Nanobody mutants against a Flavobacteriaceae thiol reductase thioredoxin

Target sequence: MKSILVTVLFICSSMIFSQEFNKEITLENGKKFLLGKINLDGLNSEPYQAWFQQQHESYDVDETLIKVIKKPLKGHQIKLFLGTWCGDSKREVPRIIKILETANFPMKKLEIVALDRRKGLVKTSPTGEEQGLNIIKVPTIIFFKDGKEVNRIVESPIESLEEDTVQIVSGKPYTPNYATLSKTK

Starting nanobody, numbered sequentially along the chain: QVQLQESGGGLVQAGGSLRLSCTYSGQFASISPMGWFRQAPGKERETVATIGIGGGGTQYADAVKGRFTISRDNAKDTVYLEMNSLKPEDTAVYYCASLRYSYNGLVPDNWGQGTQVTVSS

Predicted starting complex, target first:
Amino acid sequence: MKSILVTVLFICSSMIFSQEFNKEITLENGKKFLLGKINLDGLNSEPYQAWFQQQHESYDVDETLIKVIKKPLKGHQIKLFLGTWCGDSKREVPRIIKILETANFPMKKLEIVALDRRKGLVKTSPTGEEQGLNIIKVPTIIFFKDGKEVNRIVESPIESLEEDTVQIVSGKPYTPNYATLSKTK
Amino acid sequence: QVQLQESGGGLVQAGGSLRLSCTYSGQFASISPMGWFRQAPGKERETVATIGIGGGGTQYADAVKGRFTISRDNAKDTVYLEMNSLKPEDTAVYYCASLRYSYNGLVPDNWGQGTQVTVSS
């Protein structure tokens, strides 16, 4: 009896730890969204796979710009904030993922965080990955090098995800969308 | 940072053709979008054409569409403006510029000295 109970508790604890990624919230109207740390398995599951796979497959990556991105990109870490409920995120997130894959970016250096849509919690995560990063729109793609933010793409690219990424990872001055709500250099 | 030098301006008859060149150098020049701008006497400087870092993403002012072609050769560190079917109203000082990315699109960052284009009737 004690051994069986201990085994069940360990199994339940393991299941709780394995739900660290891809937590899903179901609203009272039955709509669902991902919240907190997520990975591509979460984005490739129902109901998110429909928009994720469609946008990912249909995007025509600029291979010429990928050749420019590959080398400088290797030294970066990326934090990607999204809302699976946000049209701009549904458009841009699959596309940036395809760009990173095509550039052979080490995907373990990509942290993906899904943010809340609920009243009073909008654009927050229960584990706080957004804190101190001034996430005012989703998606927000933040590039870090040596632990320091280099720059970010906010909501949508100015020209294209590839062109904007070239500027950022090469260290060229780049002014993201909504920078007028924050200090610019 | 980016240095730009235009050449190829001059006097040409209406209906004629001219090719402007702009050599660029300096930090970030090869990954900067580029543009041609012009300023007629007594008028404000206006965009003529812009080109992306890979040589695509060309955009043209309505007044020059179908007559002007912007192109780029990063191996020669040069951006070109091929001007055909020139009109007297194309008379201006033409400037090459490097551009930067900003929330309002591509904006001029560094300027060349300019080259005069004069189209006689």

All structures and binding outcomes here were computed, not measured.

The mutant with Gly52 to Ala and Arg100 to Lys was predicted to bind far less well than the starting design, the first reference. Gly52 in CDR2 had only grazed target Glu163, and Arg100 in CDR3 had brushed target Lys172 and Thr175. The mutant could not be placed reliably. Those faint contacts did not explain the loss, and neither replacement could be singled out.

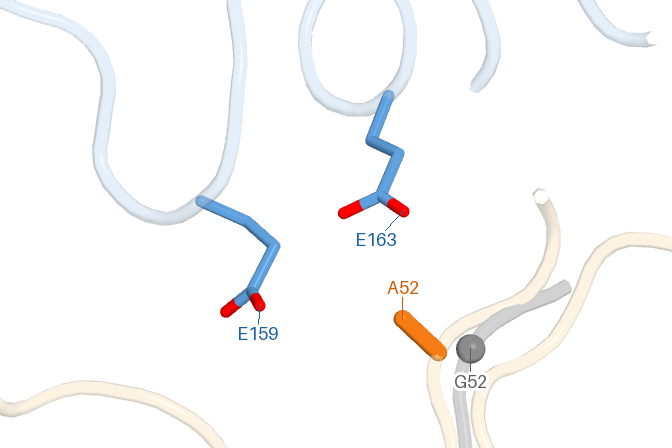
Gly52 to Ala near target Glu159 and Glu163, with the old side chain gray, the new one orange and target residues blue. Only one of the repeated predictions is pictured each time, with dashes for its possible hydrogen bonds; the text goes by what most predictions agree on, which may be fewer bonds.

With Ile53 to Trp, Leu99 to Gln and Tyr101 to Lys, predicted affinity fell steeply. Ile53 in CDR2 had rested on target Leu65 and Val166, and the Leu99 backbone in CDR3 had hydrogen-bonded to target Lys172. Tyr101 had lain against target Ile158, Glu159, Glu163, Gln167 and Tyr174, with a hydrogen bond to Glu163 and a backbone-to-backbone bond to Thr175. With all three changed, no dependable binding mode emerged.

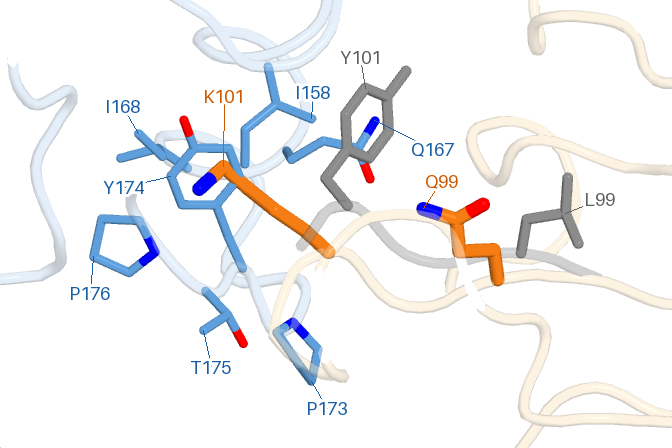
Tyr101 to Lys and Leu99 to Gln, overlaid on the earlier pose near target Ile158, Gln167 and Tyr174.

Leu99 to Glu, Tyr101 to Ser and Ser102 to Val together gave a large predicted loss in affinity. Ser102 in CDR3 had made only glancing contact with target Ile158 and Thr175. The complex was again uncertain, plausibly because serine could not fill the space of the tyrosine ring, though the other replacements may have contributed.

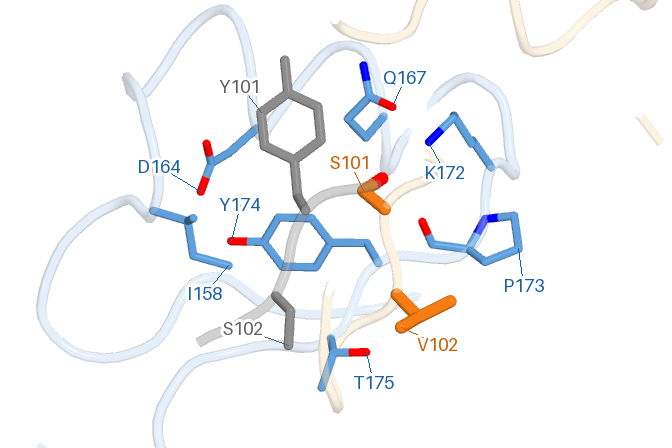
Tyr101 to Ser and Ser102 to Val, overlaid on the earlier pose near target Ile158, Gln167 and Tyr174.

Next came Leu106 to Lys in CDR3, predicted to enhance binding greatly. Leucine had leaned on target Glu159 without offering its carboxylate a partner, whereas lysine formed a salt bridge with it. The backbones of binder Ile53 and Gly54 also gained hydrogen bonds to target Glu163, suggesting that the charge pair helped seat CDR2. This mutant became the reference.

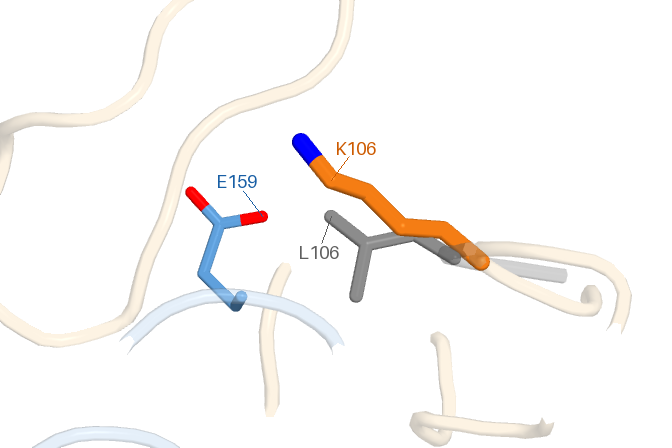
Leu106 to Lys beside target Glu159.

For Ile31 to Arg with Gly57 to Asn, modelled affinity was far below the reference. Ile31 in CDR1 had sat against target Val166 and Lys172. Arginine kept the backbone bond to target Gln167 but turned to target Val68, touching it and hydrogen-bonding to its backbone. In CDR2, Gly57 had skimmed target Glu159, while Asn57 bonded to target Glu163 and binder Gly54 lost its bond there. The new polar contacts apparently did not repay what was displaced.

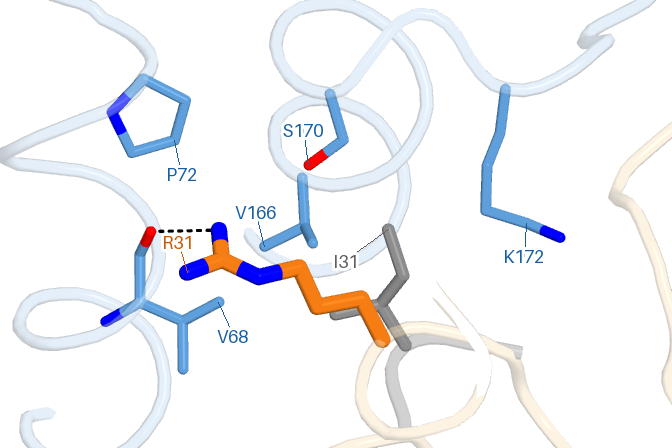
Ile31 to Arg among target Val68, Val166, Ser170 and Lys172.

The Ile31 to Gln mutant underperformed the reference by a wide predicted margin, and its position on the target was unresolved. This isolated replacement suggested that target Val166 and the hydrocarbon stem of Lys172 favored a compact, nonpolar neighbor, which neither glutamine nor arginine supplied.

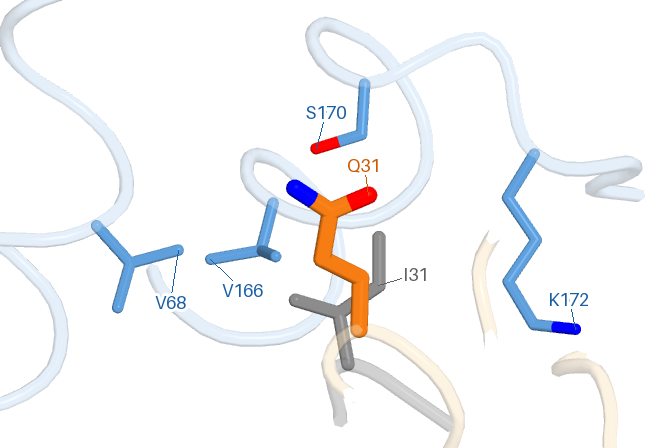
Ile31 to Gln among target Val68, Val166, Ser170 and Lys172.

Through Gly54 to Ser and Gly57 to Ser, both in CDR2, predicted affinity rose. Ser54 exchanged the glycine's backbone bond to target Glu163 for a hydrogen bond to target Asp62 and contact with Leu65. Ser57 settled against target Glu159 and hydrogen-bonded to it. Small hydroxyl groups seemed to suit this acidic surface, although the credit could not be divided. Both serines were carried into the new reference.

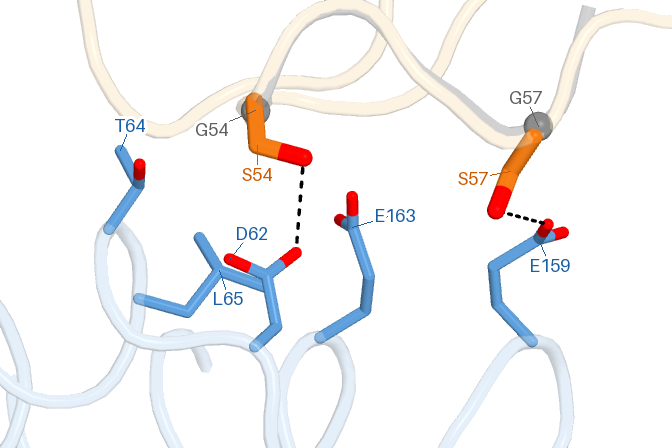
Gly54 to Ser and Gly57 to Ser near target Asp62, Leu65, Glu159 and Glu163.

Pro33 to Leu in CDR1 brought a large computed loss in affinity. Proline had made only marginal contact with target Gln167 and Lys172, yet the mutant had no trustworthy pose. The ring may have mattered more for holding the loop's shape than for touching the target.

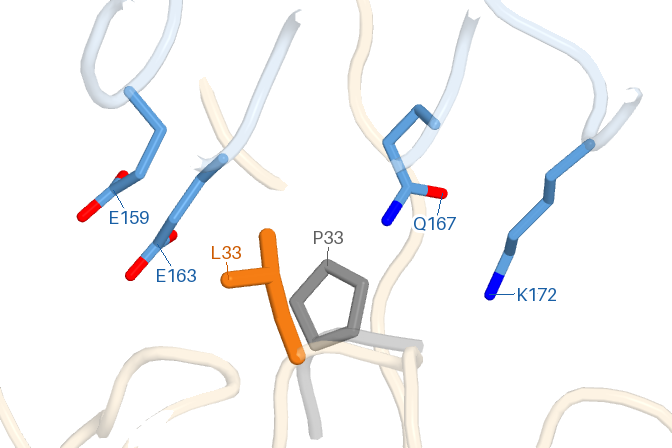
Pro33 to Leu near target Glu163, Gln167 and Lys172.

Met34 to Ser with Arg100 to Tyr was predicted to leave binding about unchanged. Position 34 in CDR1 had no persistent target contact with either side chain. Tyr100 lay against target Pro173, which arginine had only brushed, but binder Phe28 lost contact with target Gly171 and Lys172. Gain and loss may have cancelled, and the reference was kept.

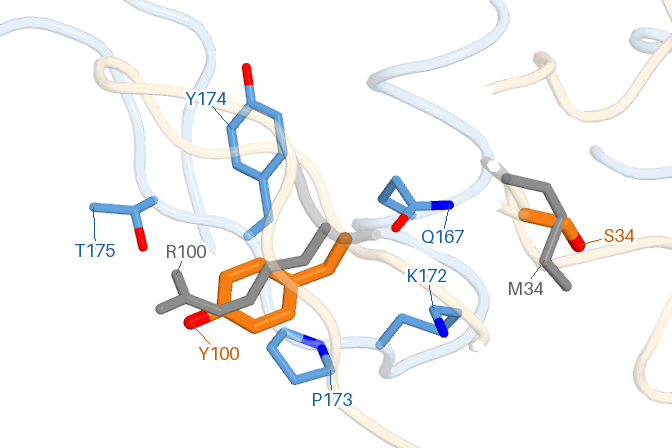
Arg100 to Tyr and Met34 to Ser, with target Lys172, Pro173 and Thr175.

With Tyr101 to Lys alone, predicted affinity dropped far below the reference, and no convincing complex formed. Although target Glu159 and Glu163 were close by, a positive charge was no substitute for the ring. The site probably needed a broad surface against target Ile158 and Tyr174, along with a hydroxyl for Glu163.

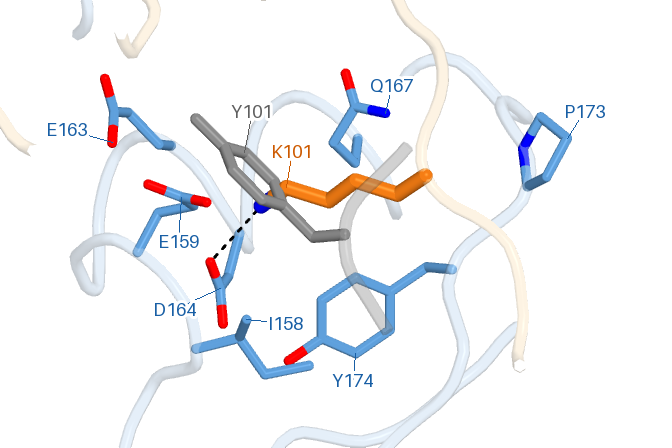
Tyr101 to Lys among target Ile158, Glu159, Glu163, Gln167 and Tyr174.

The Ser102 to Gln mutant was predicted to bind less well than the reference. Glutamine pressed against target Thr175, which serine had scarcely reached. Neighboring binder Tyr103 lost its side-on contact with Thr175 and met target Tyr178 instead, so the longer side chain may have displaced a better arrangement.

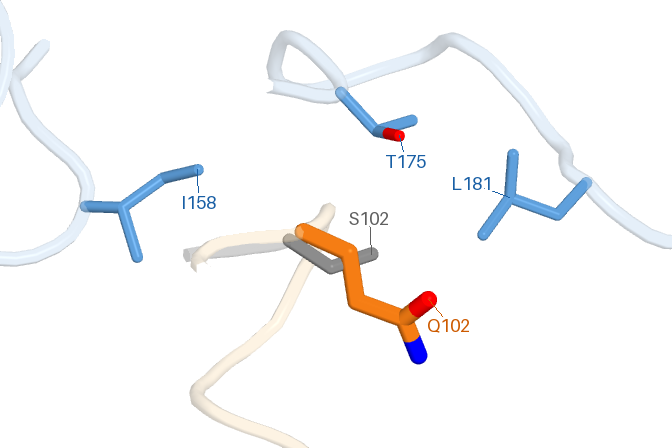
Ser102 to Gln near target Ile158, Thr175 and Leu181.

When Gly52 to Trp, Ser102 to Met and Tyr103 to Lys were combined, expected affinity fell sharply. In the reference, Tyr103 in CDR3 had paired its backbone with target Thr175 and rested against Thr175 and Asn177. The mutant removed that ring and added bulk at two small, lightly engaged positions. Any of these could have caused its failure to settle on the target.

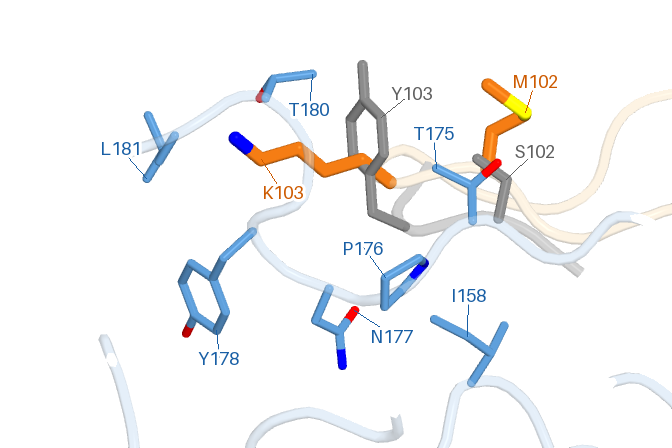
Tyr103 to Lys and Ser102 to Met, overlaid on the earlier pose near target Thr175, Asn177 and Tyr178.

Ser32 to Ile in CDR1 gave a large predicted loss in affinity. Serine had been just within reach of target Lys172, and isoleucine made no lasting contact. So small a change in contacts did not account for the result, though a branched side chain might have strained the loop.

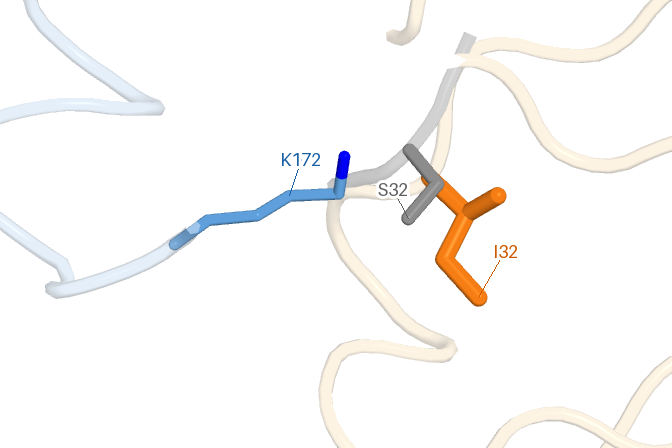
Ser32 to Ile near target Lys172.

Ser32 to Asp, Ser54 to Leu and Tyr101 to Leu were together predicted to reduce binding greatly. Asp32 formed a salt bridge with target Lys172, but binder Leu99 lost its backbone bond to that residue. Leu54 touched target Thr64 and Leu65 and gave up the bond to Asp62. Leu101 retained much of the tyrosine's packing and its backbone bond to target Thr175, but lost Glu163. The missing hydrogen bonds plausibly outweighed the new charge pair.

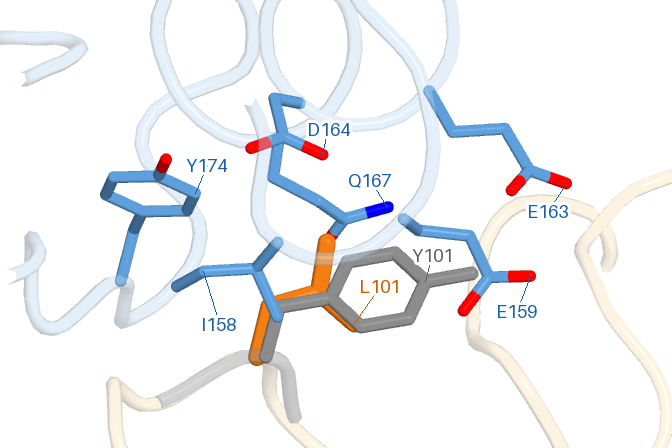
Tyr101 to Leu among target Ile158, Glu163, Asp164, Gln167 and Tyr174.

For Arg100 to Ser with Ser102 to Phe, modelled affinity was lower than the reference. Ser100 kept only a faint contact with target Lys172, and Phe102 lay against target Thr175. Binder Ser32 gained a hydrogen bond to target Lys172, and the binder Asn104 backbone gained one to target Asn177. These contacts did not explain the decline, but extra bulk at 102 had again brought no benefit.

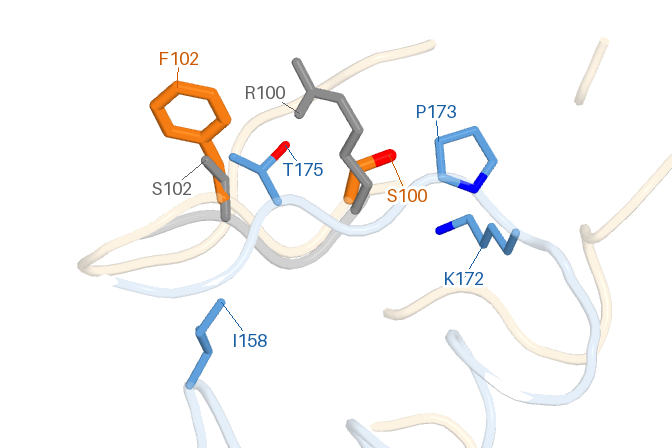
Arg100 to Ser and Ser102 to Phe near target Ile158, Lys172, Pro173 and Thr175.

The mutant with Ile53 to Met, Ser102 to Leu and Asp109 to Glu fell far short of the reference in predicted binding. Met53 kept the isoleucine's neighbors and reached target Val68, but lost the backbone bond to target Glu163. Glu109 in CDR3 formed a salt bridge with target Lys172, which aspartate had only approached. Leu102 met target Thr175, while binder Tyr103 lost its packing there and binder Tyr101 its packing against Glu163. Loosening both tyrosines may have cost more than the additions returned.

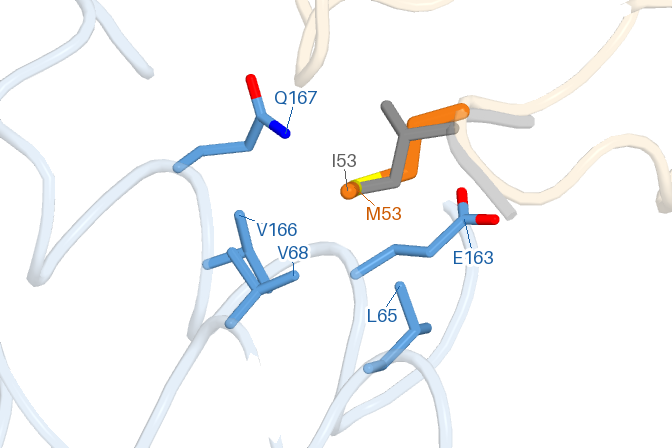
Ile53 to Met among target Leu65, Val68, Glu163 and Val166.

Through Met34 to Ser, Arg100 to Tyr and Lys106 to Arg, predicted affinity rose. Ser34 stayed off the target, Tyr100 lay against target Pro173, and Arg106 kept the salt bridge to target Glu159. Binder Ile31 gained contact with target Ser170, and binder Ser32 bonded to target Lys172. Binder Ser54 traded target Asp62 for a backbone bond to Glu163, while binder Phe28 again lost its hold on target Gly171 and Lys172. The first two replacements had been neutral as a pair, which pointed to Arg106 in this background, perhaps through its broader guanidinium group. All three entered the new reference.

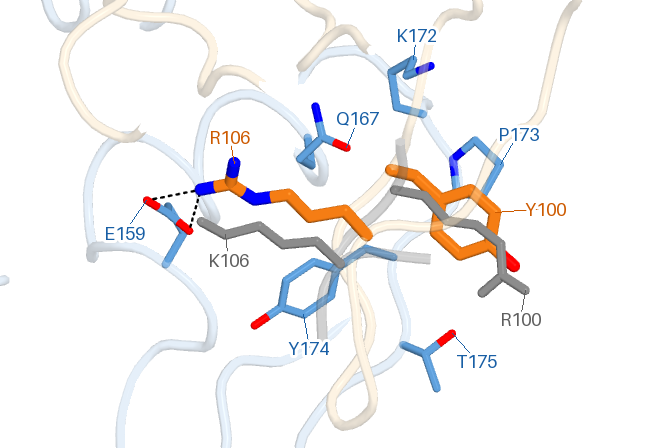
Arg100 to Tyr and Lys106 to Arg, with target Glu159, Lys172 and Pro173.

Pro33 to Ile produced a large computed loss in affinity. Isoleucine touched target Gln167, as proline did in this reference, and binder Phe28 regained target Lys172. However, binder Ile31 lost target Ser170, binder Ser32 lost its bond to Lys172, and binder Ser54 lost its backbone bond to target Glu163. Together with the leucine result, this suggested that proline kept the surrounding residues in register.

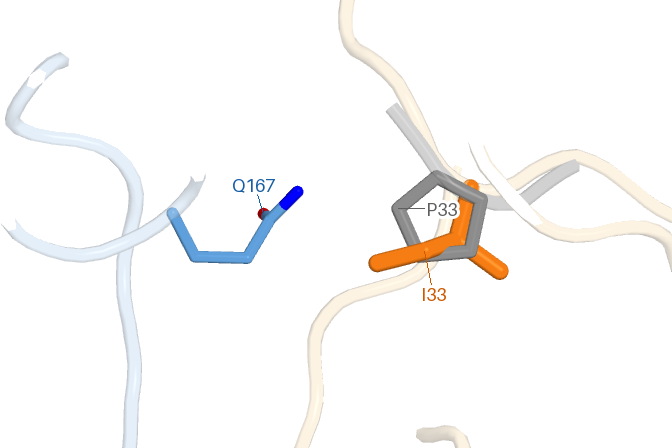
Pro33 to Ile beside target Gln167.

The best design overall carried Met34 to Ser, Gly54 to Ser, Gly57 to Ser, Arg100 to Tyr and Leu106 to Arg. It had a confidently modelled interface and was predicted to bind far better than the starting nanobody.

Final sequence: QVQLQESGGGLVQAGGSLRLSCTYSGQFASISPSGWFRQAPGKERETVATIGISGGSTQYADAVKGRFTISRDNAKDTVYLEMNSLKPEDTAVYYCASLYYSYNGRVPDNWGQGTQVTVSS

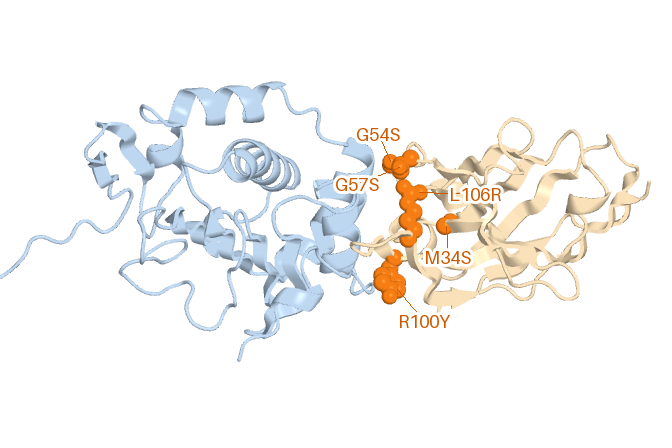
The final complex, with the target pale blue, the binder pale orange and side chains that differ from the start as orange spheres.

Against this target, the predictions favored a tyrosine at binder position 101, spanning target Ile158 to Tyr174 and hydrogen-bonding to Glu163, with its backbone and that of binder Tyr103 paired to target Thr175. Target Glu159 was best met by a positive side chain at 106, and the acidic surface around Glu159 and Glu163 by small hydroxyl groups at 54 and 57. Isoleucines at binder positions 31 and 53 covered target Val166 and Leu65, although 53 was never varied alone. Target Lys172 was held by binder Ser32, the Leu99 backbone and, in the final model, a salt bridge from Asp109. Binder Tyr100 against target Pro173 was tolerated but not shown to help by itself.

The predictions disfavored removing the ring at binder position 101, placing long polar residues at 31, replacing Pro33, putting isoleucine at 32 and enlarging Ser102. Added salt bridges or packing did not rescue mutants that also lost established contacts.